Reworking a nanobody against an SCP-2 sterol transfer family protein, one mutation at a time

The target is an SCP-2 sterol transfer family protein from Leptospira, and the sequence used here may be one domain of it.

Target sequence: MEADNMINSTILECLTLFQEKVNENPRMKTLLKNWNPIILVESNDLNDKYFLTIKDTRIVDIQNNYSEDINHLIHLRANSENIVSVFSGKLNPANAFLNGTLEVFAQEKDQIKLDAISLVLWGI

Starting nanobody, with residues numbered sequentially along the chain: EVQLVESGGGVVQPGGSLRLSCVASRIDFSSHQFAWYRQTPGNQRDWLATITTQSLTAYADSVKGRFTVSRDNAKNTVYLQMNSLRPEDTALYYCRDNSLGYWGQGTLVTVSS

Predicted starting complex, target first:
Amino acid sequence: MEADNMINSTILECLTLFQEKVNENPRMKTLLKNWNPIILVESNDLNDKYFLTIKDTRIVDIQNNYSEDINHLIHLRANSENIVSVFSGKLNPANAFLNGTLEVFAQEKDQIKLDAISLVLWGI
Amino acid sequence: EVQLVESGGGVVQPGGSLRLSCVASRIDFSSHQFAWYRQTPGNQRDWLATITTQSLTAYADSVKGRFTVSRDNAKNTVYLQMNSLRPEDTALYYCRDNSLGYWGQGTLVTVSS
């Protein structure tokens, strides 16, 4: 048995740092205005699910369970390594989508918004 | 309007423990995510720990294993249990409502002999 308790929550820790970067960036006040999706981040190797709640130009919560109906869902799926790479700015999400490394279940307008967020945060 | 009041800071010897409290008012506490930060003179506030509305927790590497964040929704309070304190933990400690982006006023922790 590896030291699982030393590396558990790696996706959650990564998403928490992503949340901080989004919420501290003043350009998000314009970019996220009137855009209130729930973003589901799913690891297909760990079967973990994390729901990012976007409200009032901020990521306001990260949940691992969501019981309410979701009117505006964006669904991102990849293995855990690639999720961490995308949400830490080490992997270009548009390229990952095109080569199948990241699955994106979203309308085009939402995908454009996600690409803009990556550009604002990391230049990619 | 939201108010966050930190308390529990003080002077403690290296290796000691402190428990910080952050009492929130004028919000629906159970629906908000909170975090702890600290700041030393001349530096930016450093993120330490976050607790979500579902009590999921995340920690910065510098405090992992020594600090524990928790919440009591009945008391509208977030806690930071700090164990094995070191002189480099000396700082002003802030509570933040991450859902609204509001900060408390901070509580001072001094770790010295």
């Amino acid at each position: 048995m590896e030291a699982d308790n030393m590396i558990n929550s790696t996706i959650l820790e990564c998403l928490t740092l992503f949340q901080e970067k989004v919420n501290e960036n003043p350009r998000m006040k314009t970019l996220l205005k009137n855009w209130n999706p729930i973003i589901l981040v799913e690891s297909n190797d760990l079967n973990d699910k994390y729901f990012l709640t976007i409200k009032d130009t901020r990521i306001v919560d990260i949940q691992n369970n969501y019981s309410e109906d979701i009117n505006h869902l964006i669904h991102l799926r990849a293995n855990s390594e690639n999720i961490v790479s995308v949400f830490s700015g080490k992997l270009n999400p548009a390229n990952a989508f095109l080569n199948g490394t990241l699955e994106v279940f979203a309308q085009e307008k939402d995908q454009i918004k996600l690409d803009a967020i990556s550009l604002v945060l990391w230049g990619i | 309007e939201v108010q966050l009041v930190e308390s529990g800071g003080g002077v403690v010897q290296p290796g000691g423990s402190l428990r910080l409290s952050c009492v929130a008012s004028r919000i629906d506490f159970s629906s908000h995510q909170f975090a702890w930060y600290r700041q030393t003179p001349g530096n930016q506030r450093d993120w330490l720990a976050t607790i979500t509305t579902q009590s999921l927790t995340a920690y910065a590497d510098s405090v992992k294993g020594r600090f524990t964040v928790s919440r009591d929704n009945a008391k509208n309070t977030v806690y930071l249990q700090m164990n094995s304190l070191r002189p480099e933990d000396t700082a002003l400690y802030y509570c933040r409502d991450n859902s609204l982006g509001y900060w408390g006023q901070g509580t001072l922790v001094t770790v010295s002999s």

Nothing here was measured in a laboratory: the structures and the effects on binding are all computational predictions.

The first trial changes Gln33, in the binder's CDR1, to tryptophan. Introduced into the parent, which at this point is the starting nanobody, Q33W is predicted to produce a loss in binding to the target. Gln33 hydrogen-bonds to the target's Gln19, on a helix. With Trp33 the model offers no placement reliable enough to read contacts from. A likely reason is that a bulky aromatic side chain is a poor substitute for a polar one facing a polar partner. The parent keeps Gln33.

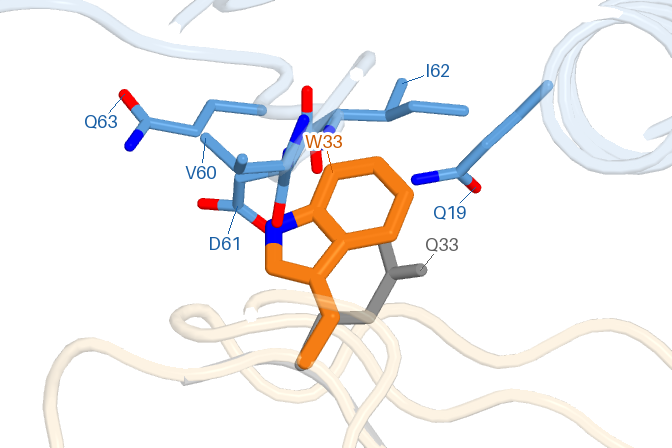
Close-up of Q33W laid onto the earlier design's pose, with the old side chain in gray, the new one in orange and the target's Gln19, Val60, Asp61, Ile62 and Gln63 in blue. The close-ups each come from a single predicted structure, whose polar contacts are dashed; the discussion ignores those that don't recur across predictions.

The next trial moves to CDR3. The N98Q variant is set against the parent, and its predicted binding to the target is found to be indistinguishable. Asn98 uses its backbone to hydrogen-bond to the target's Arg58, on a strand, and Gln98 does the same. Several contacts appear elsewhere: the binder's Gln33 reaches the backbone of the target's Ile62, Gln54 bonds to Gln63, and Arg96 forms a salt bridge with Glu20. Even so, no net benefit is predicted, and the contacts don't explain why. Asn98 stays.

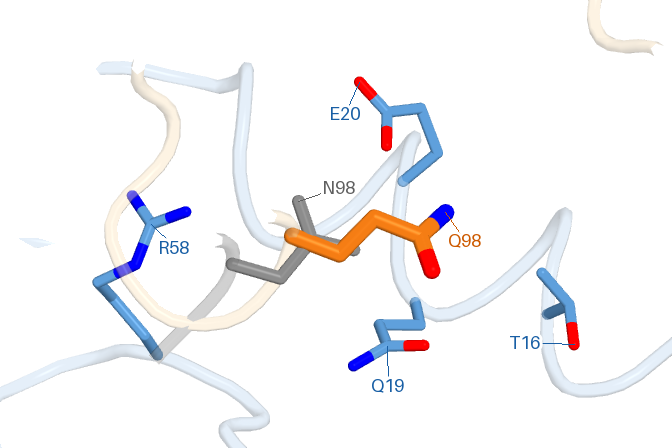
Close-up of N98Q, with the target's Thr16, Gln19, Glu20 and Arg58.

Now, when it comes to T53S, in CDR2, binding to the target is predicted to get better. Thr53 meets the target's Asp61 through its backbone, its side-chain hydroxyl and some packing. Ser53 keeps the side-chain hydrogen bond but, in this model, not the other two contacts, while the binder's Gln33 gains a hydrogen bond to the same aspartate. Perhaps the smaller serine leaves more room around Asp61 while keeping the useful hydroxyl. Ser53 is carried forward into the new parent.

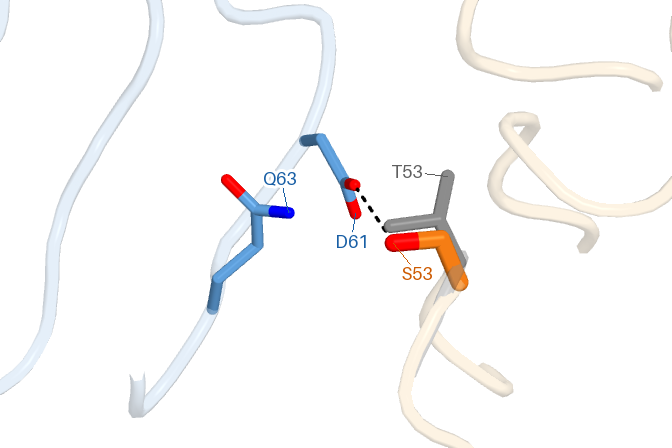
Close-up of T53S, with the target's Asp61 and Gln63.

Also in CDR2 is Leu56, whose greasy side chain rests against the target's Leu12 and Asn64. The L56D variant is predicted to bind the target far worse. No dependable arrangement of Asp56 at the interface emerges, so its new contacts can't be described. The probable problem is that aspartate is shorter and charged, and so can't replace leucine's hydrophobic contact with Leu12. Leu56 remains in the parent.

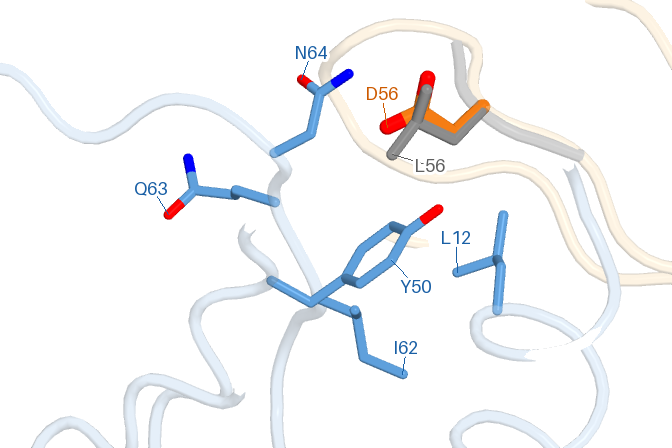
Close-up of L56D laid onto the earlier design's pose, with the target's Leu12, Tyr50, Ile62, Gln63 and Asn64.

As far as binding the target goes, T52H is predicted to be beneficial. In the parent, Thr52 of CDR2 touches only the target's Ile62. His52 keeps that contact and adds both packing and a hydrogen bond to Thr16, on a helix. The binder's Trp47 also picks up contact with Glu20, though Gln33 loses its bond to Asp61. Histidine probably suits this spot because its ring is larger than threonine's side chain and still polar enough to hydrogen-bond. His52 joins Ser53 in the parent.

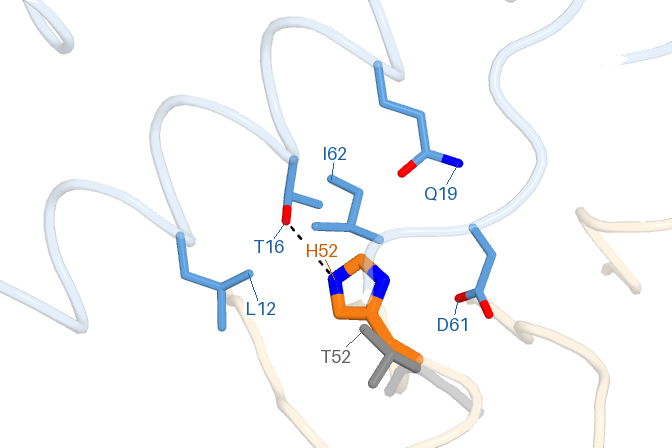
Close-up of T52H, with the target's Leu12, Thr16, Gln19, Asp61 and Ile62.

Back in CDR3, the next trial removes the side chain of Leu100. Introduced into the parent, L100G is predicted to produce no net change in binding to the target. Leu100 has only marginal contact with the target's Arg58, and Gly100 has no more. That fits the outcome: the leucine side chain seems to have been contributing little that could be lost. The parent keeps Leu100.

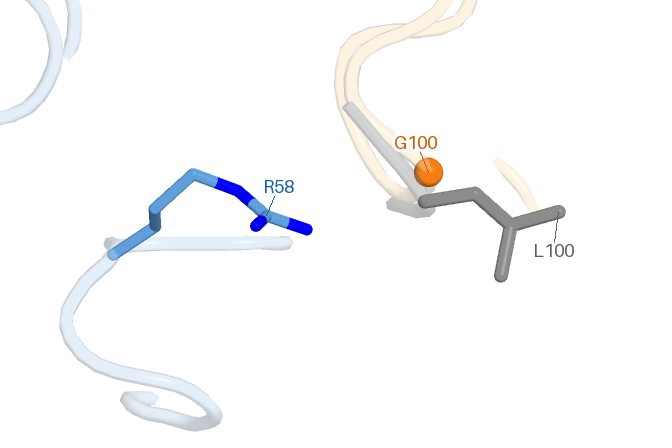
Close-up of L100G, with the target's Arg58.

The L56T variant is set against the parent, and its predicted binding to the target is found to be far inferior. Leu56 now lies against the target's Leu12, Gln63 and Asn64. Once threonine replaces it, the model no longer settles on a trustworthy interface. Threonine carries no charge, so charge can't be the whole story at this position; its smaller, more polar side chain probably fills the space less well. Leu56 stays.

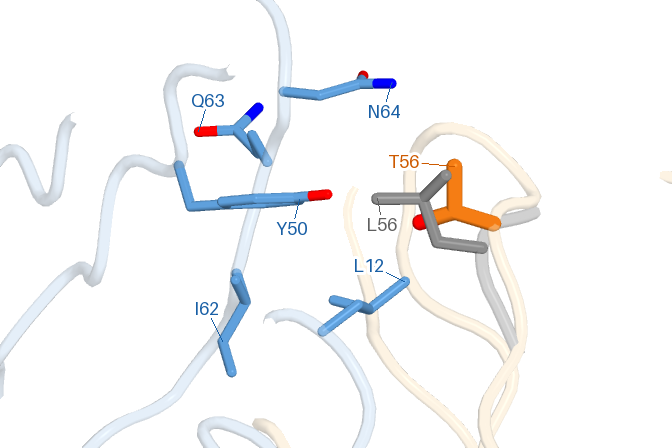
Close-up of L56T, with the target's Leu12, Tyr50, Ile62, Gln63 and Asn64.

Now, when it comes to S99V, in CDR3, binding to the target is predicted to get worse. Ser99 makes two hydrogen bonds, one from its backbone to the target's Arg58 and one from its side chain to the backbone of Val60. Val99 keeps the first but swaps the second for packing against Val60, and the binder's Tyr37 loses contact with Glu20. The likely cost is the missing hydroxyl, which valine can't replace. Ser99 is retained.

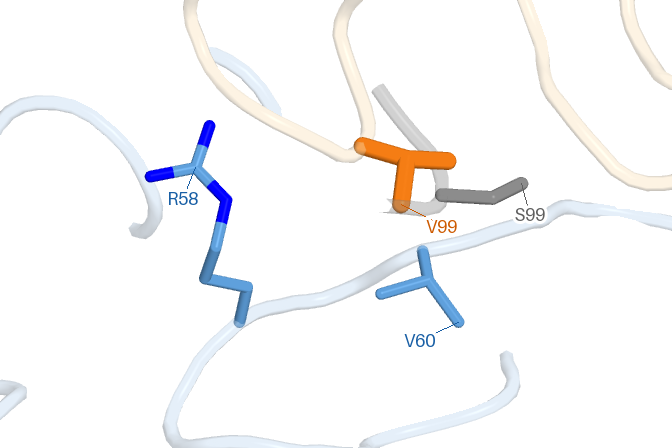
Close-up of S99V, with the target's Arg58 and Val60.

The next trial returns to His52, now part of the parent. The H52R variant is predicted to bind the target far worse. His52 packs on the target's Thr16 and Ile62 and hydrogen-bonds to Thr16, whereas Arg52 yields no convincing binding arrangement. Arginine can hydrogen-bond too, but it is longer, carries a full positive charge and has no ring, which probably makes it a poor match for a site that includes greasy Ile62. His52 remains.

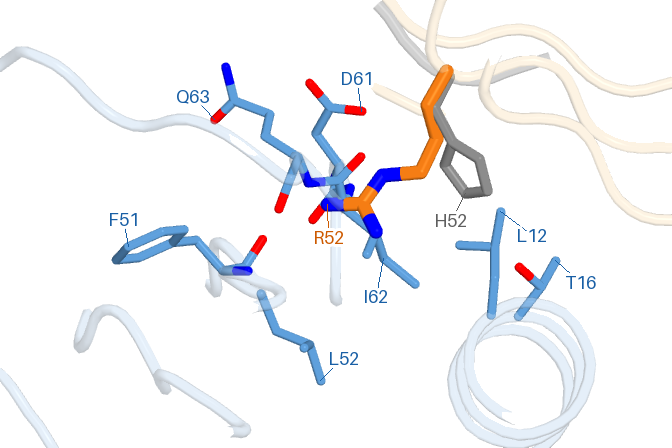
Close-up of H52R laid onto the earlier design's pose, with the target's Leu12, Thr16, Phe51, Leu52, Asp61, Ile62 and Gln63.

As far as binding the target goes, A58V is predicted to be detrimental. Ala58, at the CDR2 end nearest the target's Glu13 and Thr16, packs on both. Val58 keeps those contacts and adds Leu12, plus a backbone hydrogen bond to Asn8. In exchange, the binder's Trp47 loses its packing on Thr16 and Leu17, and Tyr37 lets go of Glu20. The extra bulk of valine probably pushes these neighbors out of place. The parent keeps Ala58.

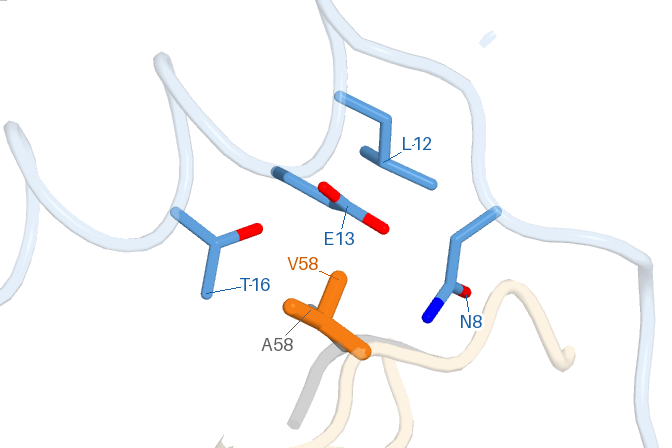
Close-up of A58V, with the target's Asn8, Leu12, Glu13 and Thr16.

The neighboring CDR2 residue, Tyr59, comes next. Introduced into the parent, Y59I is predicted to produce a loss in binding to the target. Neither Tyr59 nor Ile59 does more than graze the target's Glu13, so direct contact doesn't explain the result. What changes is elsewhere: the binder's Tyr37 no longer packs on Glu20, and Ser99 loses its backbone hydrogen bond to Arg58. The effect is probably indirect. Tyr59 stays.

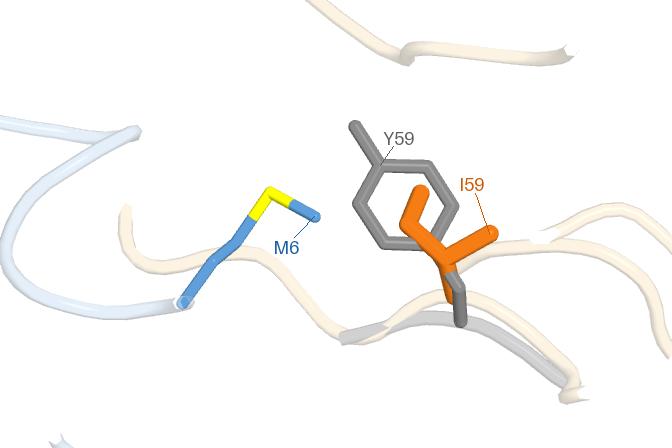
Close-up of Y59I, with the target's Met6.

The L56P variant is set against the parent, and its predicted binding to the target is found to be far inferior. As before, Leu56 packs on the target's Leu12, Gln63 and Asn64, and with Pro56 there is no believable pose to examine. Proline is nonpolar, so lack of grease alone doesn't account for this; its compact, rigid ring probably can't reach the way leucine does. Leu56 is kept.

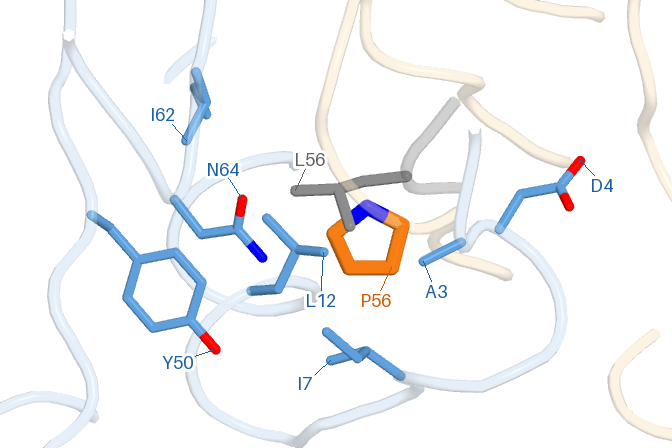
Close-up of L56P, with the target's Ala3, Asp4, Ile7, Leu12, Tyr50, Ile62 and Asn64.

Now, when it comes to S53D, binding to the target is predicted to get much worse. In the current parent, Ser53 hydrogen-bonds to the target's Asp61 through both backbone and side chain. Asp53 gives no interface that can be trusted. The inference here is simple: aspartate would set one negative charge against another. Ser53 remains in the parent.

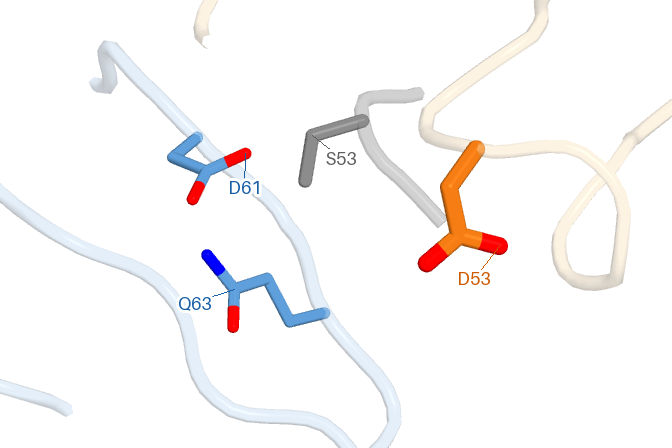
Close-up of S53D, with the target's Asp61 and Gln63.

One residue along is Gln54, whose side chain hydrogen-bonds to the backbone of the target's Asn64 and Asn65, in a loop, and packs on Gln63 and Asn65. The Q54R variant is predicted to bind the target far worse, and the model finds no secure position for Arg54. Arginine is longer and charged, so it probably can't fit where the neutral glutamine does. Gln54 stays.

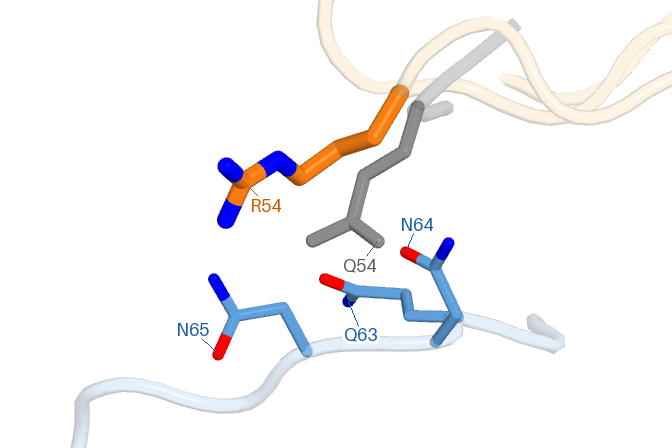
Close-up of Q54R, with the target's Gln63, Asn64 and Asn65.

As far as binding the target goes, L56V is predicted to be strongly detrimental. Valine is hydrophobic like leucine, but shorter. Leu56 touches the target's Leu12, Gln63 and Asn64; for Val56, the prediction is too uncertain to show which contacts survive. Reach, as well as greasiness, therefore seems to matter here. The parent keeps Leu56.

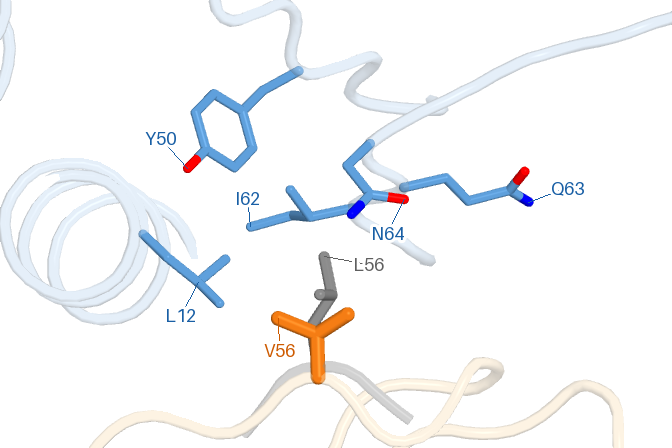
Close-up of L56V, with the target's Leu12, Tyr50, Ile62, Gln63 and Asn64.

Position 98 is tested again, this time with a large aromatic residue. Introduced into the parent, N98W is predicted to produce a loss in binding to the target. Trp98 retains the backbone hydrogen bond to the target's Arg58 and packs on Thr16, Gln19 and Glu20, while the binder's Gln33 bonds to the backbone of Val60. However, Tyr37 loses its hydrogen bond to Glu20, and Ser99 loses its backbone bond to Arg58. The bulk of tryptophan probably disturbs these neighbors. Asn98 stays.

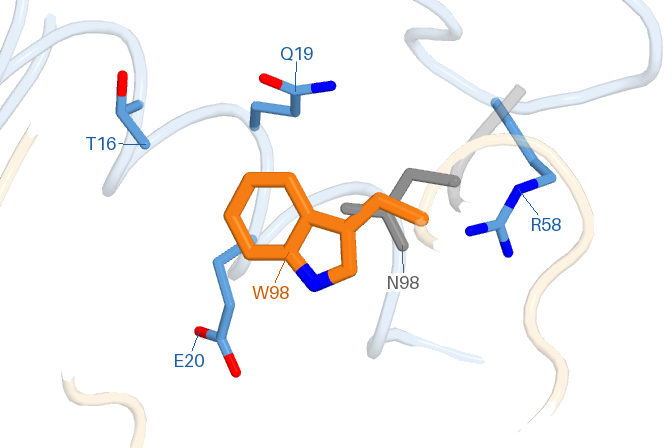
Close-up of N98W, with the target's Thr16, Gln19, Glu20 and Arg58.

The N98T variant is set against the parent, and its predicted binding to the target is found to be superior. Thr98 makes the same backbone hydrogen bond to the target's Arg58 as Asn98, and the binder's Leu56 gains contact with Tyr50. Threonine is small enough to avoid tryptophan's bulk, but the contacts don't clearly show why it should surpass asparagine. Thr98 is carried forward with His52 and Ser53.

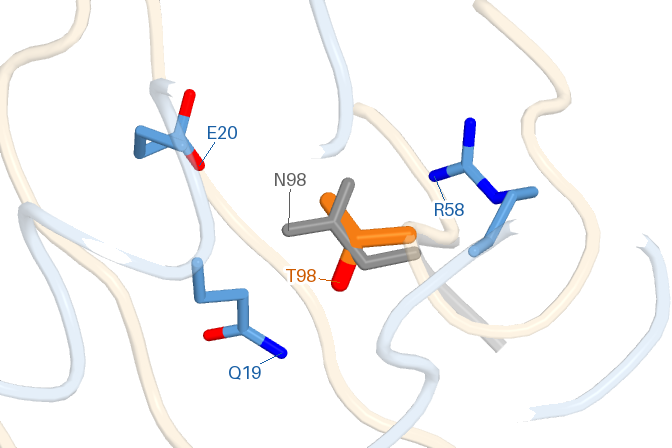
Close-up of N98T, with the target's Gln19, Glu20 and Arg58.

Now, when it comes to L100S, binding to the target is predicted to get better. Ser100, like Leu100, only brushes the target's Arg58, so the contacts leave the gain unexplained. A polar side chain may simply be more at ease than leucine in a spot with so little greasy contact. Ser100 enters the parent.

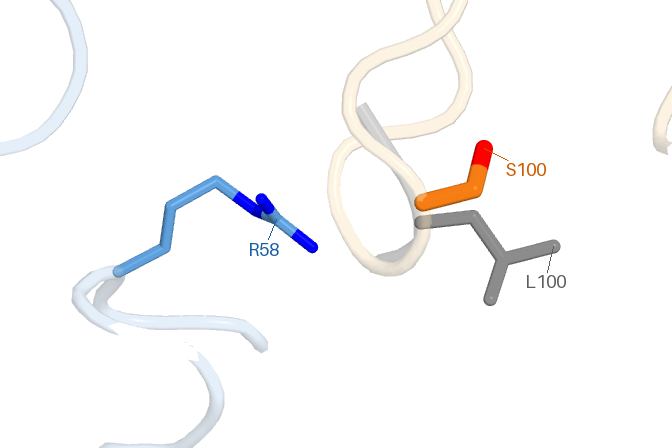
Close-up of L100S, with the target's Arg58.

Leu56 is then exchanged for its isomer. The L56I variant is predicted to bind the target worse, though the drop is not as severe as with the other replacements at this position. Ile56 packs on the same target residues as Leu56: Leu12, Tyr50, Gln63 and Asn64. With size and greasiness matched, the difference probably lies in shape, since isoleucine branches closer to the backbone. Leu56 stays.

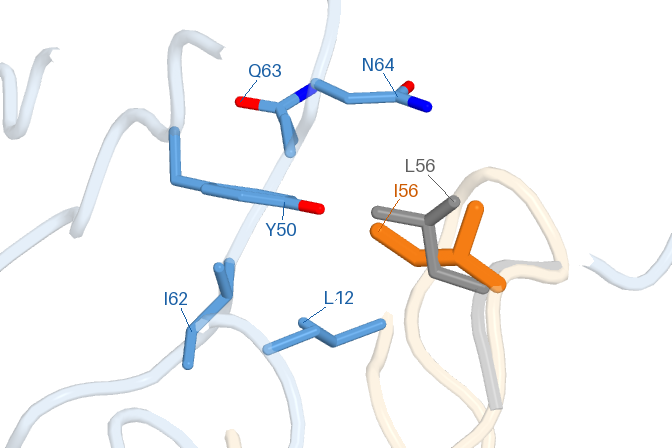
Close-up of L56I, with the target's Leu12, Tyr50, Ile62, Gln63 and Asn64.

The best design overall is therefore the parent from that last trial, carrying T52H, T53S, N98T and L100S. It is predicted to bind far better than the starting nanobody.

Final design: EVQLVESGGGVVQPGGSLRLSCVASRIDFSSHQFAWYRQTPGNQRDWLATIHSQSLTAYADSVKGRFTVSRDNAKNTVYLQMNSLRPEDTALYYCRDTSSGYWGQGTLVTVSS

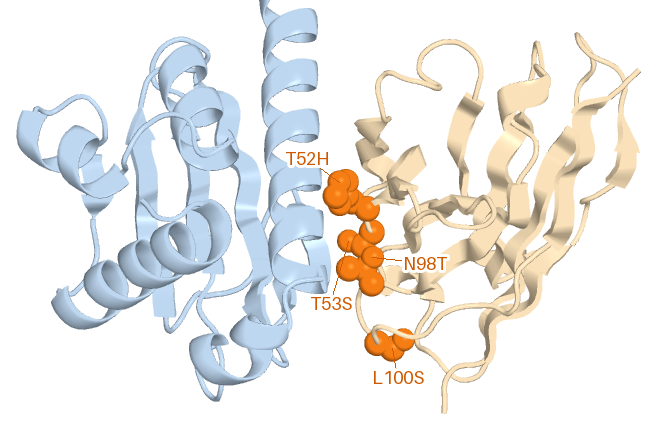
The whole final complex, with the target in pale blue, the binder in pale orange and the side chains that differ from the start shown as orange spheres.

What does this target want from a binder? The predictions favor a CDR2 that does most of the work. Position 56 calls for leucine itself: shorter, polar, charged or rigid replacements are all predicted to be severe losses, and even isoleucine falls short. Position 52 favors histidine, which can both pack and hydrogen-bond to the target's Thr16, over threonine or a long, charged arginine. Position 53 suits a small hydroxyl side chain beside the target's Asp61, serine more than threonine, and never a second negative charge. Position 54 favors a neutral glutamine facing the Asn64 and Asn65 loop, and position 58 something as small as alanine.

Around that core, the predictions favor polar Gln33 over tryptophan, serine over valine at position 99, and tyrosine over isoleucine at position 59, even though Tyr59 hardly meets the target. Position 98 takes threonine best and tolerates glutamine as well as asparagine, but not tryptophan's bulk. At position 100, serine is favored over leucine, while glycine was merely neutral in an earlier parent; the reason remains open. The binder's Lys64 also forms a salt bridge with the target's Glu13, a sensible pairing of charges, although no trial tests it. The broader caution is that new contacts alone don't promise a gain: A58V and N98W both add some, disturb their neighbors and are predicted to bind worse.